A nanobody against 5-carboxymethyl-2-hydroxymuconate Delta-isomerase

The starting design is a 121-residue nanobody that rests mainly through CDR3 on the loops of its target, 5-carboxymethyl-2-hydroxymuconate Delta-isomerase from Pseudomonadota, while CDR2 meets the adjoining helices. Every structure and outcome described here is computed rather than measured.

Target sequence: MPHLTLEFSDNILEKENLSVLFQQCHELLAQTLPTQISGCKSRALEYKNFYIGDGGTMNAFVHADLKVLPGRPEDLLINAGENIMEILKSHFTESRSKLQLQITLEISALEKTYFKFAG

Starting design: QVQLVESGGGLVQAGGSLRLSCTASGYTGAIDILAWYRQAPGKERELVAAIAIRGNTYYADSVKGRFTISRDNTKNTVSLQMDSLKPEDTAVYYCNAIILIDEDDGIEQFWGQGTQVTVSS

Modelled complex:
Amino acid sequence: MPHLTLEFSDNILEKENLSVLFQQCHELLAQTLPTQISGCKSRALEYKNFYIGDGGTMNAFVHADLKVLPGRPEDLLINAGENIMEILKSHFTESRSKLQLQITLEISALEKTYFKFAG
Amino acid sequence: QVQLVESGGGLVQAGGSLRLSCTASGYTGAIDILAWYRQAPGKERELVAAIAIRGNTYYADSVKGRFTISRDNTKNTVSLQMDSLKPEDTAVYYCNAIILIDEDDGIEQFWGQGTQVTVSS
């Protein structure tokens, strides 16, 4: 049950096609990890009020947080993360060229105390 | 009960080739990830290569371009073609399988007993 959260400063340019970005990430996760597309859930948070480093107006961030169920081998998580990072880099090409953009990704395990209902 | 049986290990001179094979028995469903790990004396077990049911592959940097992983989904068999072998490839190689056991991404993981690969200089 991967959960992907994307957070970014509102000076990011590529906001119109986030569903395309998320679809690419979901397909990548199902191709690299033992998981199914139907269980992947993605969301985005845009921050209007932000301060980065020295506060320079060209400073921007994109941070991705991926949570997966435990038991996935670390090397496969690293491989998935490297591929997701390439997807992020490709999606935010214009922001990378026009801003001082930092892109970060964290992968962690969901807690063992985890509940799901599907109805 | 899933059992993984490796074959193809042995002694080979540097620059040579070996092909490892592993068959999963006792399971007729789809195996999500098939993989090869290795463990050299005094080192931790490391992932060498993995192949997903849809064919996506992973290779450790140390073996890229020299090793090729492949799978036969009808027989639940995974193979590792090892070319241009080096002494540092000497290790016990373990077959590994990861199976999705439910729609909630539950997994089970299975290991073979290992096969020795020795590359002499």

Numbering runs sequentially along each chain, not by an antibody scheme. Binder D32, I33, I98, L100 and I107 gather around target P34. Binder R54 and N56 lie against target Q31, Y58 against target N79, and framework L47 against target L76. Binder D104 forms a salt bridge with target K116, and D105 hydrogen bonds to target M1, T35, Q36 and R72.

The first candidate substitutes D to E at position 32, I to N at 33 and D to N at 104. From what the model says, this likely diminishes binding. Binder E32 still meets target P34, but polar N33 only grazes it, and neutral N104 gives up the salt bridge to target K116. Either loss could be responsible, and the starting design stays.

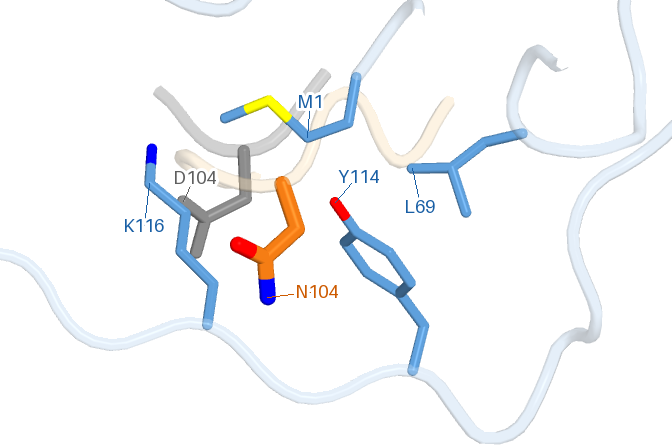
D to N at position 104 near target M1, L69, Y114 and K116, with the old side chain gray, the new one orange and target residues blue. In every panel, a dashed line is a polar contact in that particular model; a bond that most other predictions lack is treated as absent in the text.

The next candidate has I to F at position 98, I to F at 107 and Q to Y at 109. In this variant, the predicted interaction is weakened. Binder F98 loses target P73, F107 retains only target G71, and Y109 hardly reaches the surface. Rigid rings may fit these loops less closely than the isoleucines, which are kept.

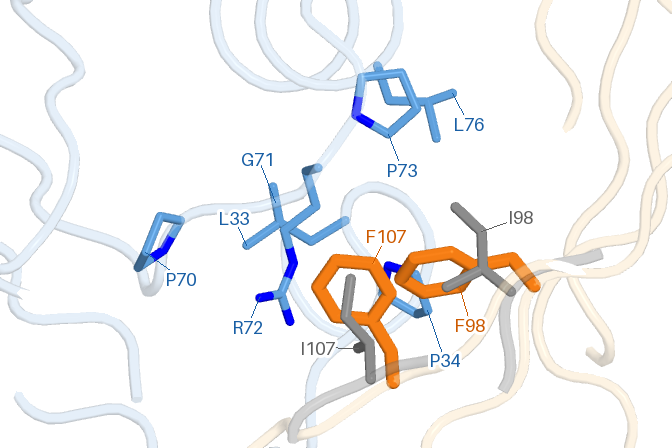
I to F at positions 98 and 107, around target P34, G71, R72 and P73.

Here is the call for N to S at position 56 with L to I at 100: predicted binding is up. Binder S56 stays against target Q31. Binder I100, branched closer to its backbone than leucine, adds target Q36 to P34 and T35, and binder D105 gains a hydrogen bond to Q36. A closer fit there may explain the gain. This becomes the best design so far.

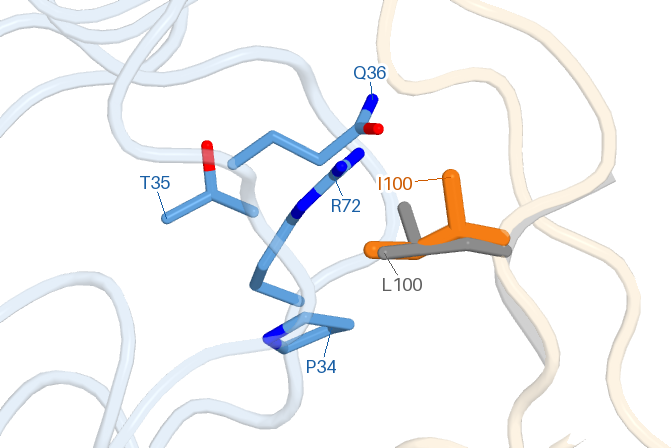
L to I at position 100, beside target P34, T35, Q36 and R72.

With Y to L at position 58 and D to R at 105, binding is expected to be strongly disfavoured. Binder Y58 has been spanning target D75, L76 and N79, whereas L58 reaches only N79. Binder R105 keeps none of the aspartate's hydrogen bonds, plausibly because a long, positive side chain suits a site near the target's amino terminus and R72 poorly. Neither is kept.

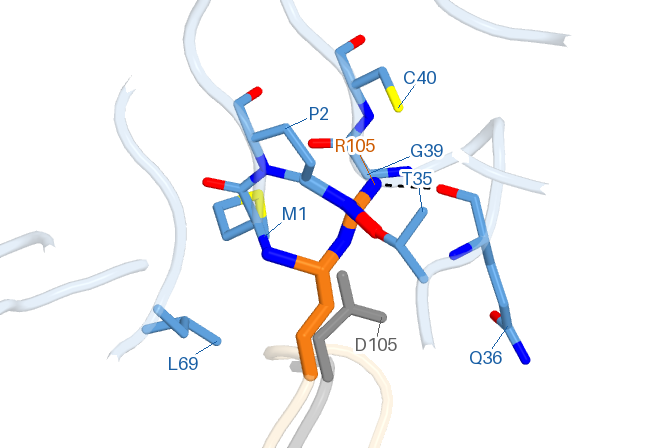
D to R at position 105, near target M1, T35 and Q36.

A to Y at position 52, S to A at 56 and I to P at 100 together seem to hurt predicted binding badly. Binder Y52 gains contact with target Q31 and T32, including a hydrogen bond. However, A56 only brushes target Q31, P100 comes away from the target, and binder D102 and D105 each lose a hydrogen bond to target Q36. Disruption of CDR3 may outweigh the gain, and the candidate is dropped.

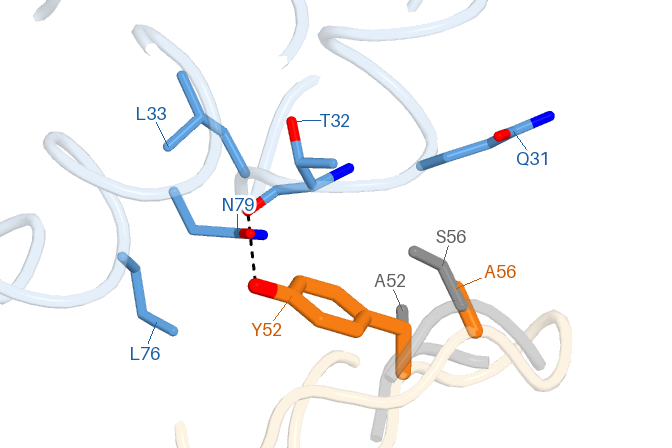
A to Y at position 52 and S to A at 56, near target Q31, T32 and L33.

Another candidate combines Y to L at position 58, I to L at 100 and D to S at 105. The model suggests little effect on binding. Binder L100 covers the same target residues as isoleucine, but L58 again reaches only target N79 and S105 makes no lasting contact. New packing by binder D32, I33 and D104 may compensate. The contrast with the earlier L58 candidate suggests that arginine at 105 costs more than the mere absence of aspartate. The best design so far is unchanged.

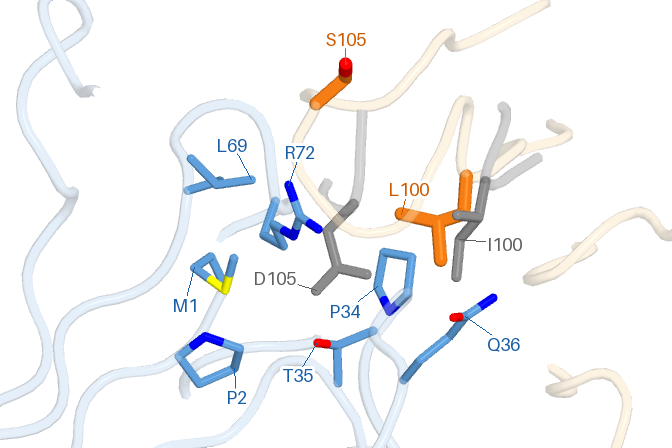
I to L at position 100 and D to S at 105, near target P34, T35, Q36 and R72.

In the variant with A to H at position 52, Y to G at 58 and I to T at 100, the modelled interaction is greatly weakened. Binder H52 hydrogen bonds to the backbone of target A30, Q31 and L33. Yet G58 has no side chain to cover the target helix, and the smaller, polar T100 scarcely meets target P34. The new bonds apparently cannot offset two lost packing sites, and nothing carries forward.

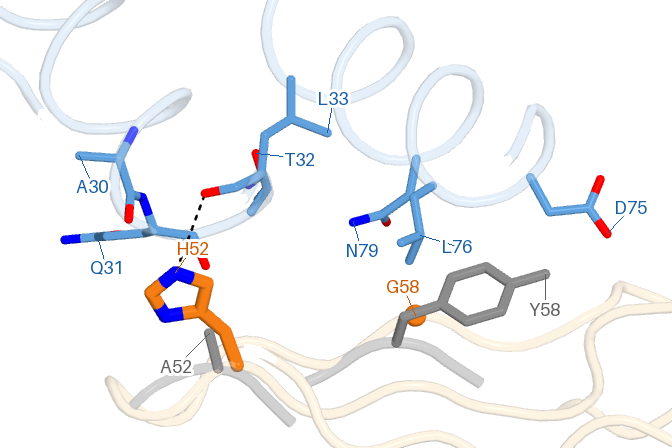
A to H at position 52 and Y to G at 58, with target A30 to L33, D75, L76 and N79.

For I to F at position 98 with I to L at 100, the call is that predicted binding is down. Both side chains keep their target partners, although binder D105 loses a hydrogen bond to target Q36. The contacts explain little beyond that, and both isoleucines stay.

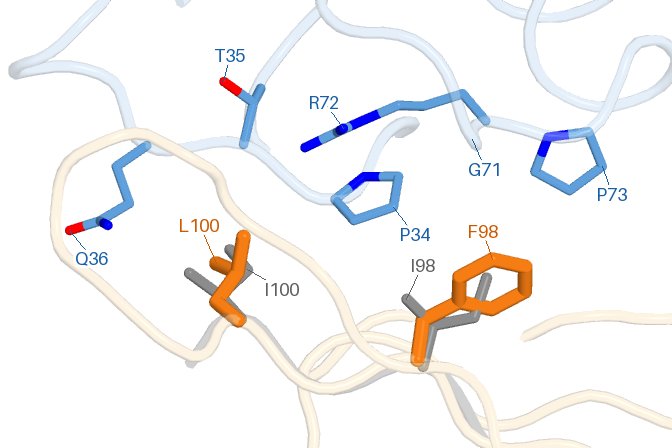
I to F at position 98 and I to L at 100, against target P34, T35, Q36 and P73.

Under I to F at position 98 with D to S at 105, the interaction is expected to be disfavoured. Binder F98 still covers target P34 and P73, while S105 holds target Q36 and R72 but lets go of M1 and T35. This candidate is dropped too. All three candidates with F98 fare worse, which casts suspicion on the ring without isolating it.

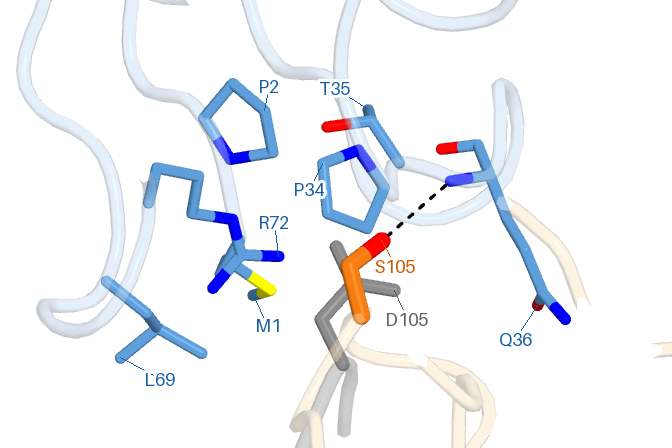
D to S at position 105, near target M1, T35, Q36 and R72.

A to P at position 30, S to V at 56 and G to N at 106 seem to help predicted binding. Binder V56 offers target Q31 a more hydrophobic surface than serine does. Binder P30 makes no steady contact and N106 only skims target L69, though both could stiffen their loops. The contacts do not settle the cause. All three enter the best design so far.

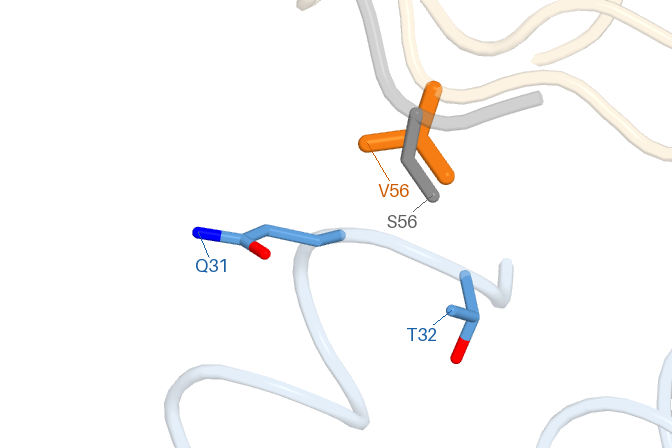
S to V at position 56, beside target Q31 and T32.

According to the model, Y to H at position 58 with D to E at 105 likely diminishes binding. Binder H58 hydrogen bonds to target N79 but leaves D75 and L76. Binder E105 preserves most of the aspartate's bonds, yet target Q36 loses contacts with binder positions 100, 102 and 105. The smaller ring and the longer acid may each loosen the fit, and neither is adopted.

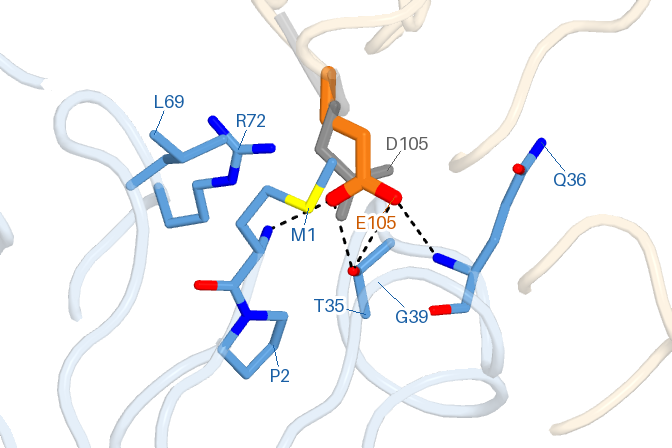
D to E at position 105, near target M1, T35, Q36 and R72.

With Y to F at position 58 and I to V at 107, the computed interaction is about preserved. Binder F58 spans target D75, L76 and N79 as tyrosine does, suggesting that the hydroxyl is dispensable. The shorter V107 releases target R72 but keeps P34 and G71. The best design so far stands.

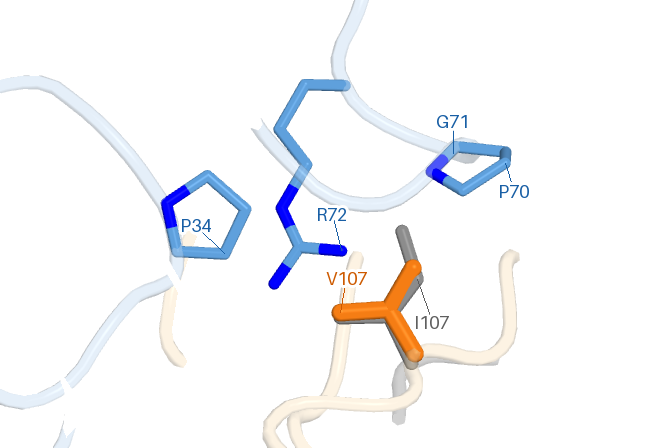
I to V at position 107, near target P34, G71 and R72.

The call for R to M at position 54, E to Q at 103 and I to L at 107 is that predicted binding is roughly flat. Binder positions 54 and 103 are only marginally in contact beforehand, and L107 keeps target P34, G71 and R72. Binder D105 gains a salt bridge to target R72 without evident benefit. None is carried forward.

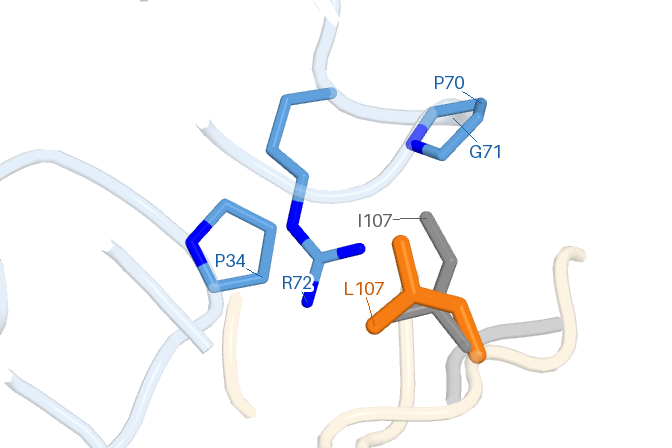
I to L at position 107, near target P34, G71 and R72.

Under I to Q at position 33, Y to L at 58 and I to V at 100, binding is predicted to be disfavoured. Binder Q33 shifts from target P34 to L76, while binder L58 and L47 both lose L76. The shorter V100 gives up target T35, and two hydrogen bonds to target Q36 disappear. Thinner hydrophobic cover is a plausible cause, and the candidate is set aside.

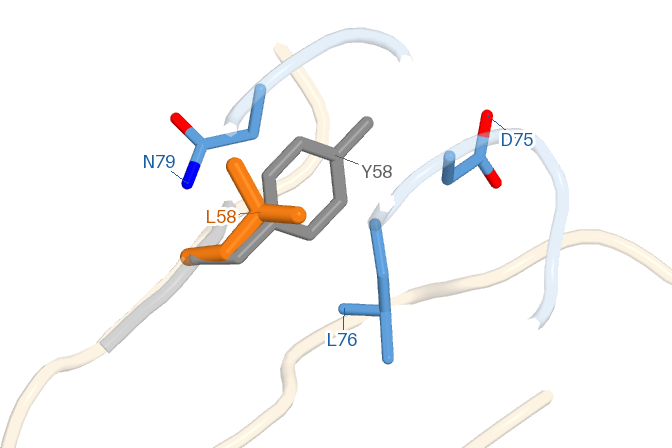
Y to L at position 58, facing target D75, L76 and N79.

I to L at position 33 with A to M at 52 seems, in the model, to help binding. Binder L33 moves from target P34 to L76, a natural hydrophobic partner. Where alanine hardly reaches target Q31, flexible M52 lies across target T32, L33 and P34. This added packing appears to outweigh binder I107 leaving target P34 and R72. The pair joins the best design so far.

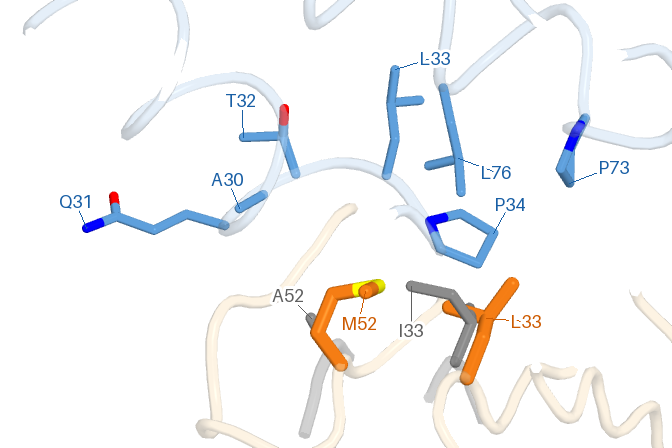
A to M at position 52 and I to L at 33, around target T32, L33, P34 and L76.

From what the model says, Y to V at position 58, D to R at 102 and D to N at 105 likely diminish binding sharply. Binder V58 keeps the tyrosine's partners, but R102 loses the backbone hydrogen bond to target Q36. Neutral N105 retains only contact with target M1 and a bond to Q36, forfeiting the salt bridge to R72. Making this loop more positive probably works against it, and the candidate is rejected.

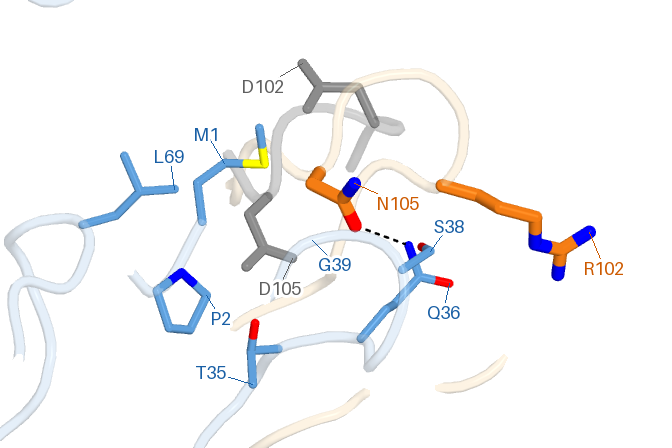
D to R at position 102 and D to N at 105, near target M1, T35 and Q36.

The best design overall is therefore the one that introduces L33 and M52, and it also carries P30, V56, I100 and N106. It is predicted to bind far better than the starting design, with a confidently modelled interface.

Final design: QVQLVESGGGLVQAGGSLRLSCTASGYTGPIDLLAWYRQAPGKERELVAAIMIRGVTYYADSVKGRFTISRDNTKNTVSLQMDSLKPEDTAVYYCNAIIIIDEDDNIEQFWGQGTQVTVSS

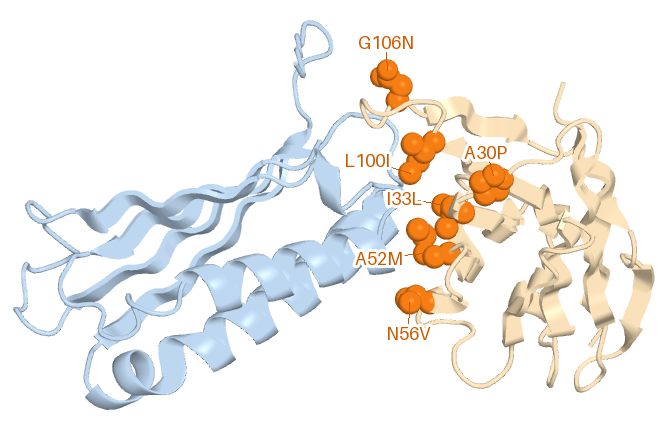
The final complex, with the target pale blue, the binder pale orange and side chains that differ from the start as orange spheres.

The predictions favour hydrophobic cover around target P34 and L76, though no substitution is tested alone. On the binder, that means isoleucine at 98 and 100, methionine at 52 paired with leucine at 33, and tyrosine or phenylalanine at 58, supported by L47 and A50. Valine at 56 suits target Q31, and 107 tolerates isoleucine, leucine or valine. They also favour an acidic CDR3, with binder D102 holding target Q36 through its backbone, D104 paired with target K116, and D105 linking target M1, T35, Q36 and R72, although serine at 105 is tolerated in one combination.

The choices to avoid, judging by the predictions, are arginine at binder 102 or 105, phenylalanine at 98, proline or threonine at 100, glycine at 58 and polar side chains at 33. Extra hydrogen bonds do not appear to make up for lost packing on this target.